The target is the sulfur carrier protein ThiS from Bacillales.

Target sequence: MNLIINSDEVLVDDAVSTVADLLSYFELDQKVAIVELNRVILEKSKHADARLANGDVVEIVHFVGGG

Starting nanobody binder, numbered sequentially along the chain: EVQLLESGGGLVQAGDSLRLSCAASGRTVITIYVGWFRQAPGKEREFVAAIMRILGITYYADSVKGRFTISRDNAKNTVYLQMNSLKPEDTAIYYCAAGPGPERRDPPNPNYYDYWGQGTQVTVSS

Folding the sequences together gives this model.
Amino acid sequence: MNLIINSDEVLVDDAVSTVADLLSYFELDQKVAIVELNRVILEKSKHADARLANGDVVEIVHFVGGG
Amino acid sequence: EVQLLESGGGLVQAGDSLRLSCAASGRTVITIYVGWFRQAPGKEREFVAAIMRILGITYYADSVKGRFTISRDNAKNTVYLQMNSLKPEDTAIYYCAAGPGPERRDPPNPNYYDYWGQGTQVTVSS
Repeated sequence: MNLIINSDEVLVDDAVSTVADLLSYFELDQKVAIVELNRVILEKSKHADARLANGDVVEIVHFVGGG
Repeated sequence: EVQLLESGGGLVQAGDSLRLSCAASGRTVITIYVGWFRQAPGKEREFVAAIMRILGITYYADSVKGRFTISRDNAKNTVYLQMNSLKPEDTAIYYCAAGPGPERRDPPNPNYYDYWGQGTQVTVSS
């Protein structure tokens, strides 16, 4: 699956199907402040149900803990 | 394919700083991590630092924490290694490497990096 994440194109495993899967794929489950999918901000409760498609645009804001 | 070109190596004295650059070109969308490894004569290749290409998450070997900083300029497809407070033990050839997707999530493991630069020599004299 081809995604645009934080303005950069990336190829992710096709096993990634939801926003929650994407965050787990990048090991961000506890570090994410904001996720925006196709210009819509998603509440954390929606991450598991928000499905990704090829060409989707995702903006991720994450905390860099202490570093 | 991805091509990596290191630069910035040289001869310095203990306590000095150096900044290494790794310029990436080609099909960079297939890589998630960019890492630095080093190899001194007669030693095994050693992990130094890594950064996640699109999210900027960083990883450091214990031996360099607090002295080295890895960073990325997305607009230039370039990763930097700022090396401060250099010691003779830091003397090595430094290799830039780029790796595949995160199901292979062990940034210190050189086997998870598919593309390698030719290396740049860093020599720290006492």

Every structure and binding outcome here is a computed prediction, and none has been measured.

## Round 1

In the starting template, binder R53 (CDR2) hydrogen-bonds to the target's E9 backbone. L55 (CDR2) rests against target F26, L28 and H62, and R105 (CDR3) contacts target Y25 and salt-bridges to E27. Do R53Y, L55S and R105K leave binding better or worse?

Prediction: Worse. The variant has no reliable docked position. Serine probably gives up leucine's hydrophobic contact, though either arginine change could also contribute.

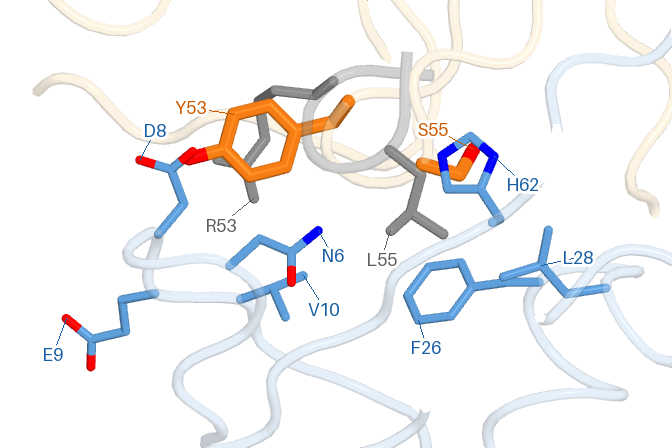
L55S and R53Y overlaid on the template's pose near target E9, F26, L28 and H62, with old side chains gray, new ones orange and target residues blue. The close-ups each come from a single predicted structure, whose polar contacts are dashed; the text counts only contacts that most of the models share.

## Round 2

In CDR1, binder I32 lies against target F26, while Y33 makes no lasting contact. Would I32R and Y33D compromise the binder's hold?

Prediction: Yes, the modelled hold weakens, and no clear binding mode emerges. A charged side chain may suit F26 less well than isoleucine, and losing Y33 may disturb the binder itself.

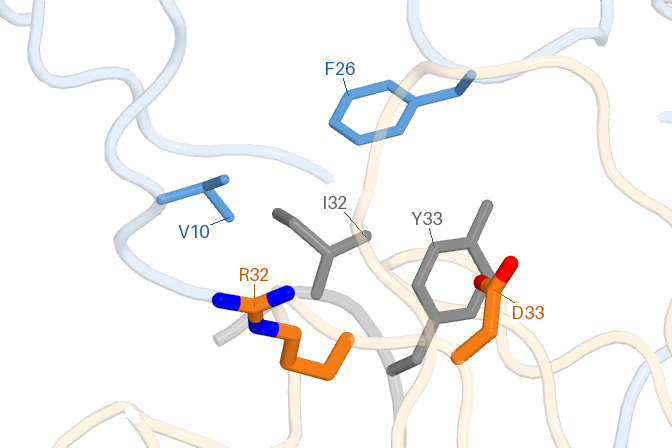
I32R and Y33D with target V10 and F26.

## Round 3

In CDR3, binder G101 grazes target Y25, E103 sits near the like-charged target D13, and R105 engages target Y25 and E27. Do G101I, E103R and R105L leave binding unchanged?

Prediction: No, computed binding goes down, and the placement becomes uncertain. Leucine cannot form R105's salt bridge, which may outweigh any relief of repulsion at 103.

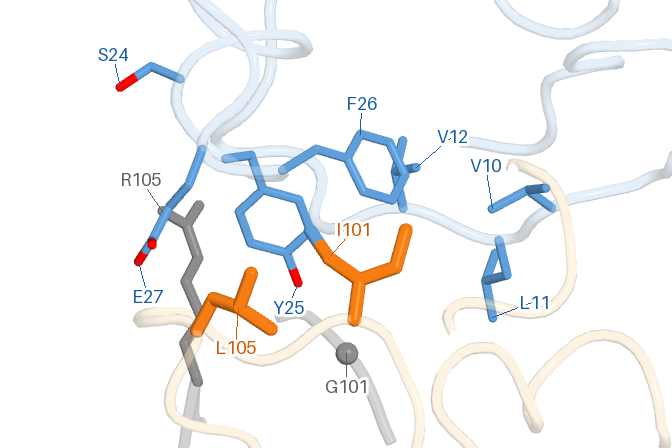
R105L and G101I near target Y25, F26 and E27.

## Round 4

Binder I32 touches target F26, and P102 in CDR3 sits against target Y25 and F26. True or false: the I32M, P102I variant would outperform the template?

Prediction: False, it is expected to underperform and finds no dependable pose. Both replacements are hydrophobic, so shape and rigidity may matter beside these aromatic helix residues.

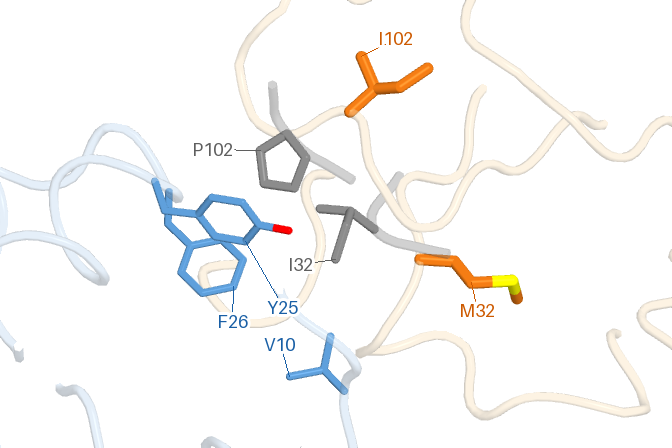
P102I and I32M overlaid on the template's pose near target Y25 and F26.

## Round 5

Binder R27 in CDR1 only brushes target L11, while I32 meets target F26. Is binding better or worse with R27Y and I32K?

Prediction: Worse, with the docking unresolved. As in round 2, a positive charge replaces a hydrophobic partner of F26. That is a plausible cause, although R27Y is not tested separately.

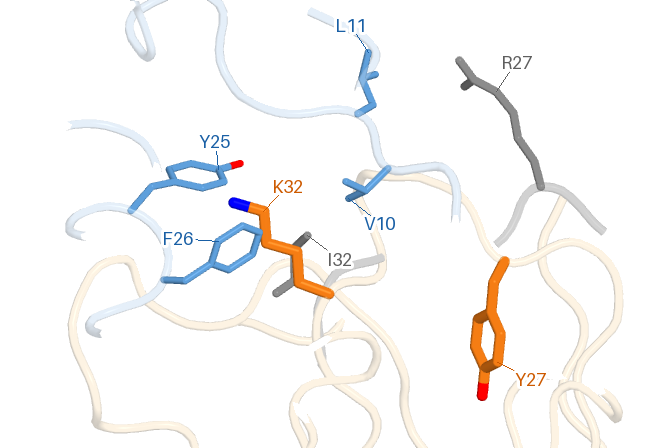
I32K and R27Y overlaid on the template's pose near target L11 and F26.

## Round 6

Binder V29 in CDR1 leans on target E9 and forms a backbone-to-backbone hydrogen bond with target L11. I57 in CDR2 contacts target L28. Are V29Y and I57T likely to loosen the hold?

Prediction: Unlikely; the modelled hold stays about the same, and the template is kept. Y29 retains V29's contacts and also rests on L11, while T57 merely skims target H62. Target D8 gains a salt bridge with binder R53 but loses a hydrogen bond with framework N74. Position 29 may tolerate tyrosine because its hydrogen bond uses the main chain.

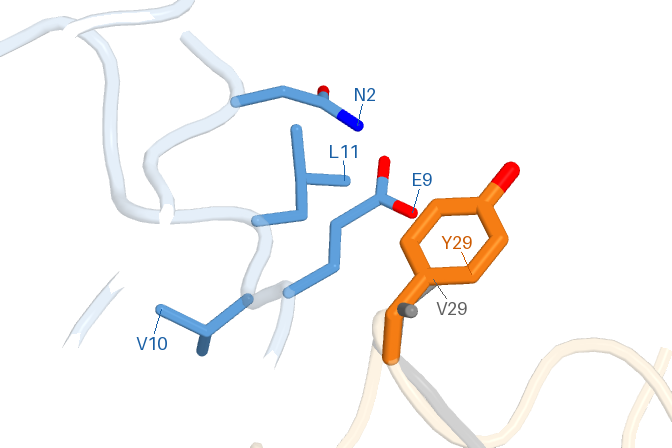
V29Y near target E9, V10 and L11.

## Round 7

Binder R53 bonds to the target's E9 backbone, P102 meets target Y25 and F26, and R105 pairs with target E27. Does binding stay unchanged with R53H, P102F and R105N?

Prediction: No, computed binding falls, and no convincing complex forms. Histidine and asparagine lack arginine's reach and dependable charge, and phenylalanine removes proline's constraint on the loop. Any of these could be responsible.

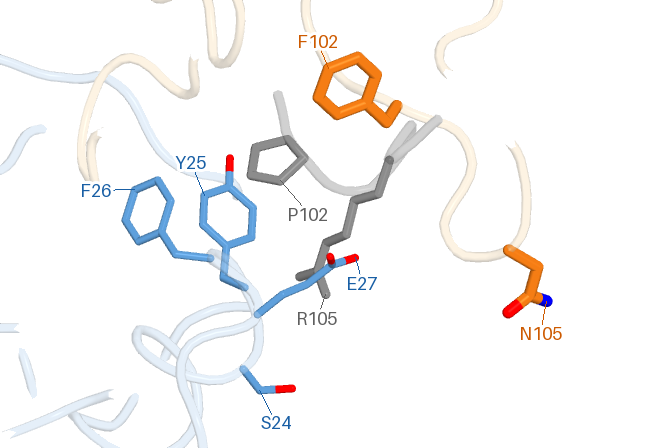
P102F and R105N overlaid on the template's pose near target Y25, F26 and E27.

## Round 8

Binder T31 in CDR1 and R104 and P107 in CDR3 have no steady contact with the target. True or false: T31I, R104K and P107L together would beat the template?

Prediction: True, the variant is expected to bind better and becomes the template. The new residues make no steady contact either, but binder I57 now rests on target H62 and N74 on target D8. The contacts do not explain the gain directly; the loops may settle differently.

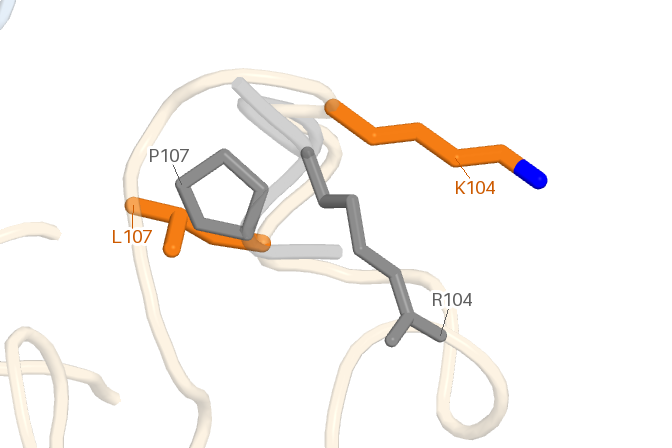
R104K and P107L, with no target residue close enough to draw.

## Round 9

Binder R27 grazes target L11. L55 nestles against target L28 and H62, with a backbone hydrogen bond to H62. With R27I and L55N, does the binder hold the target better or worse than the template does?

Prediction: Far worse, with no trustworthy pose. Asparagine is close to leucine in size but polar, so, like serine in round 1, it probably suits this hydrophobic patch poorly. R27I may add to the loss.

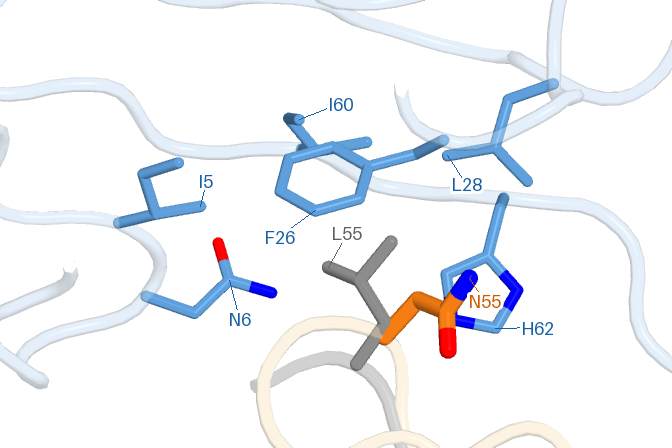
L55N overlaid on the template's pose near target F26, L28, I60 and H62.

## Round 10

Binder I54 in CDR2 lies on target strand residues I5, D8 and V10, and E103 remains near target D13. Would I54V and E103R weaken the hold?

Prediction: Unlikely; the modelled hold tightens, and both changes enter the template. V54 keeps D8 and V10, gives up I5 and touches target F26, while R103 just reaches target E27. Valine may fit more comfortably, and removing a negative charge may suit this acidic target. Neither change can take sole credit.

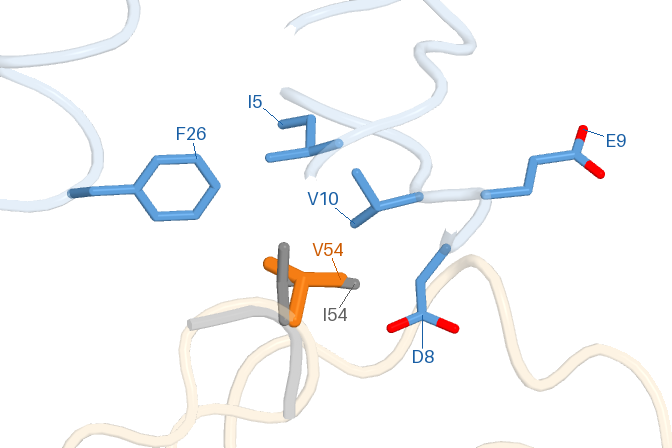
I54V among target I5, D8, V10 and F26.

## Round 11

Binder I31 now brushes target V10, and M52 in CDR2 presses on target F26. Is binding unchanged by I31G and M52I?

Prediction: No, computed binding drops sharply, and the binder cannot be placed reliably. Branched isoleucine may not follow F26's ring as flexible methionine does, and glycine may loosen CDR1.

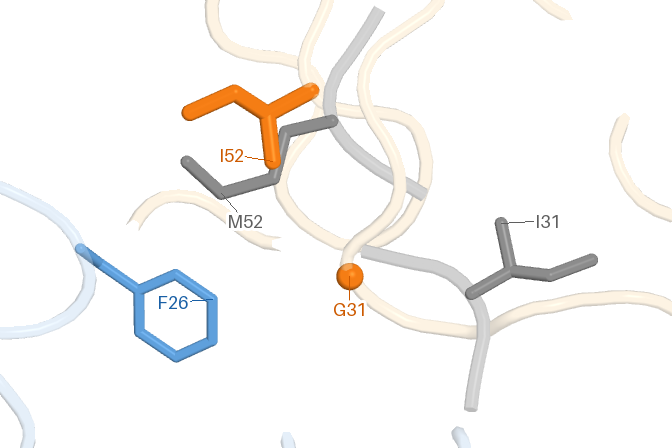
M52I and I31G with target F26.

## Round 12

Binder I32 contacts target F26, R53 bonds to the target's E9 backbone, and I57 rests on target H62. True or false: the I32F, R53K, I57V variant would outperform the template?

Prediction: False, it is expected to do far worse, with no settled binding mode. Each change preserves chemical class, so geometry may be the problem: phenylalanine is bulkier, lysine offers different hydrogen bonds, and valine is shorter.

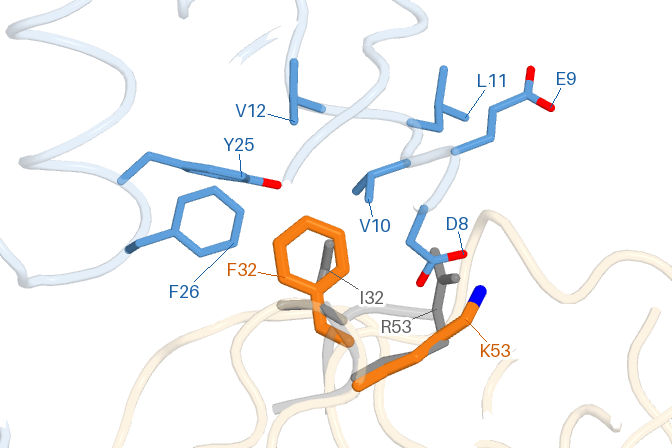
I32F and R53K near target D8, E9, V10 and F26.

## Round 13

In CDR1, binder I30 lies against target L11 and I32 against target F26. Do I30L and I32V leave binding better or worse?

Prediction: Worse, although a modelled pose survives. L30 only skims L11, and V32 makes glancing contact with target V10, Y25 and F26. Isoleucine seems to fill both sites more snugly.

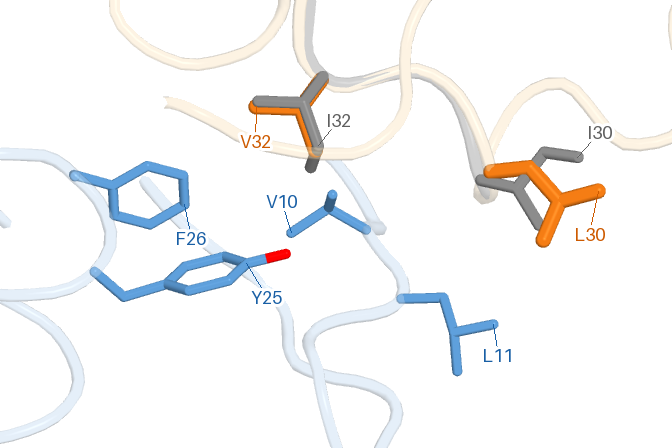
I32V and I30L near target V10, L11, Y25 and F26.

## Round 14

Binder L55 sits against target F26, L28 and H62, and R103 lightly touches target E27. Would L55R and R103G compromise the hold?

Prediction: Yes, the modelled hold weakens greatly, and the docking is no longer defined. Arginine brings charge to the patch where serine and asparagine also fare poorly, suggesting a need for hydrophobic contact. Glycine may additionally slacken CDR3.

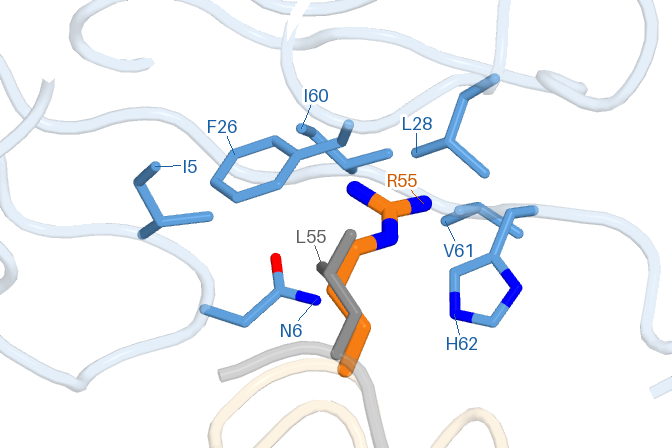
L55R overlaid on the template's pose near target F26, L28, I60 and H62.

## Round 15

In CDR3, binder R103 grazes target E27, and L107 has no lasting target contact. Do R103S and L107V leave binding unchanged?

Prediction: No, computed binding goes down. S103 still grazes E27 and V107 stays clear of the target, so the contacts offer no explanation. Losing a positive charge near E27 is one possibility.

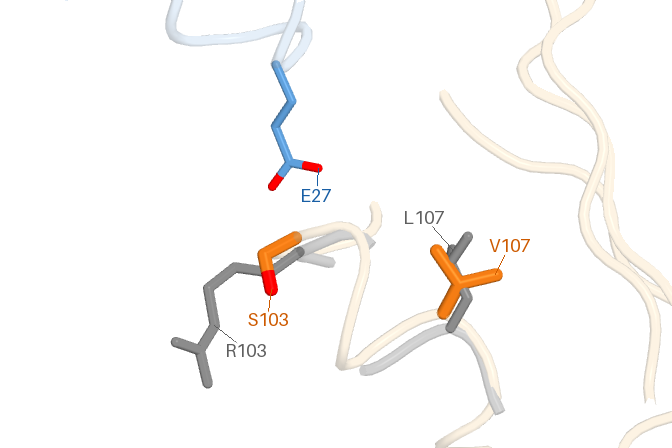
R103S and L107V with target E27.

## Round 16

Binder G99 and G101 in CDR3 make no steady contact with the target. True or false: G99A with G101R would outperform the template?

Prediction: True, the variant is expected to bind better and becomes the template. Neither new residue holds a target contact, but binder K104 now rests against target E27. Replacing the glycines may steady the loop, and the added positive charge may also help.

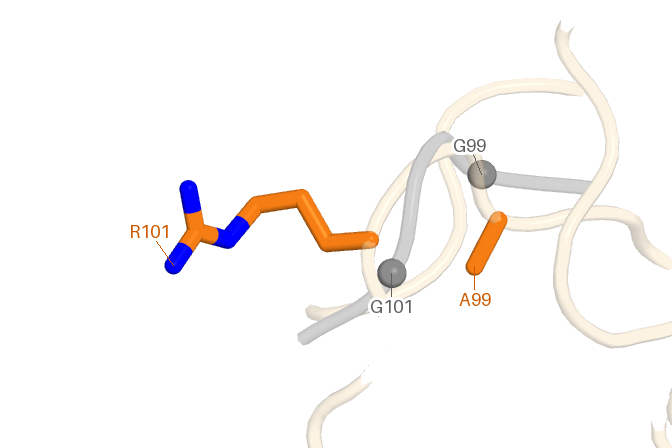
G99A and G101R, with no target residue close enough to draw.

## Round 17

Binder R27 brushes target L11, and R53 hydrogen-bonds to the target's E9 backbone. Is binding better or worse with R27K and R53N?

Prediction: Far worse, with no credible pose, so the template stands. R53N is the likelier cause, since asparagine may be too short to reach E9, but R27K cannot be excluded.

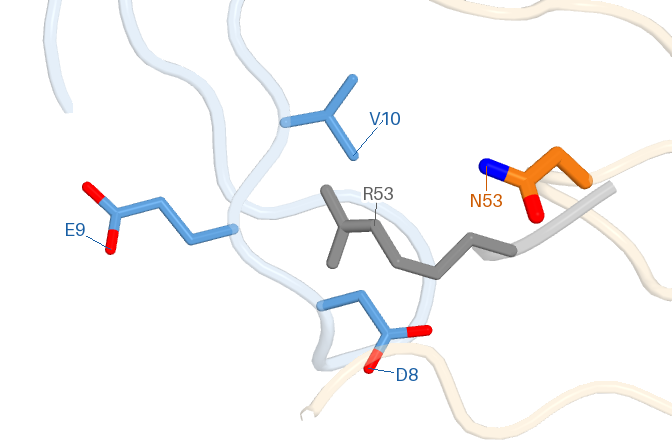
R53N near target D8, E9 and V10.

## What ThiS wants from a binder

The best design comes from round 16 and carries T31I, I54V, G99A, G101R, E103R, R104K and P107L. It is predicted to bind far better than the starting nanobody, with a moderately confident interface.

Final sequence: EVQLLESGGGLVQAGDSLRLSCAASGRTVIIIYVGWFRQAPGKEREFVAAIMRVLGITYYADSVKGRFTISRDNAKNTVYLQMNSLKPEDTAIYYCAAAPRPRKRDLPNPNYYDYWGQGTQVTVSS

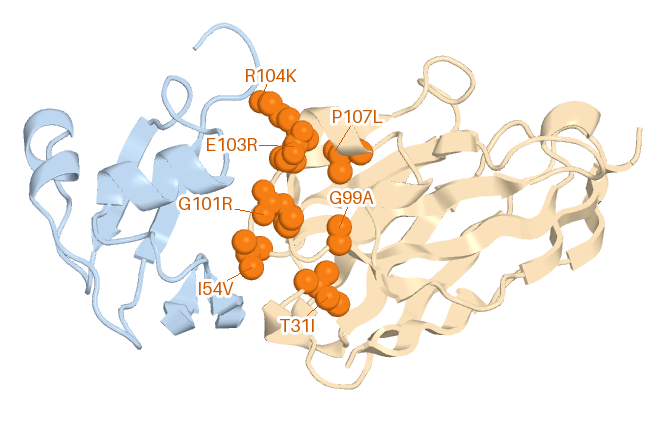
The final complex, with the target pale blue, the binder pale orange and the changed side chains as orange spheres.

The predictions favor closely fitted hydrophobic side chains around target F26, supplied by binder I32, M52, V54 and L55. L55 also reaches target L28 and I60, while binder I57 covers target H62 and P102 meets target Y25. Along the target's D8 to L11 strand, they favor a backbone hydrogen bond from binder position 29, where valine or tyrosine serves, along with isoleucine at 30, arginine at 53 and framework N74 against D8.

In CDR3, the predictions lean toward fewer glycines and toward positive rather than negative charge near target E27, although binder K104 also lies close to the like-charged target K31. They disfavor polar or charged residues at binder positions 32 and 55. Every variant replacing I32, M52, R53, L55, P102 or R105 is predicted to bind worse, even with similar side chains, though R105 is not among the final design's main contacts. Because no change is tested alone, these preferences remain inferences from combinations.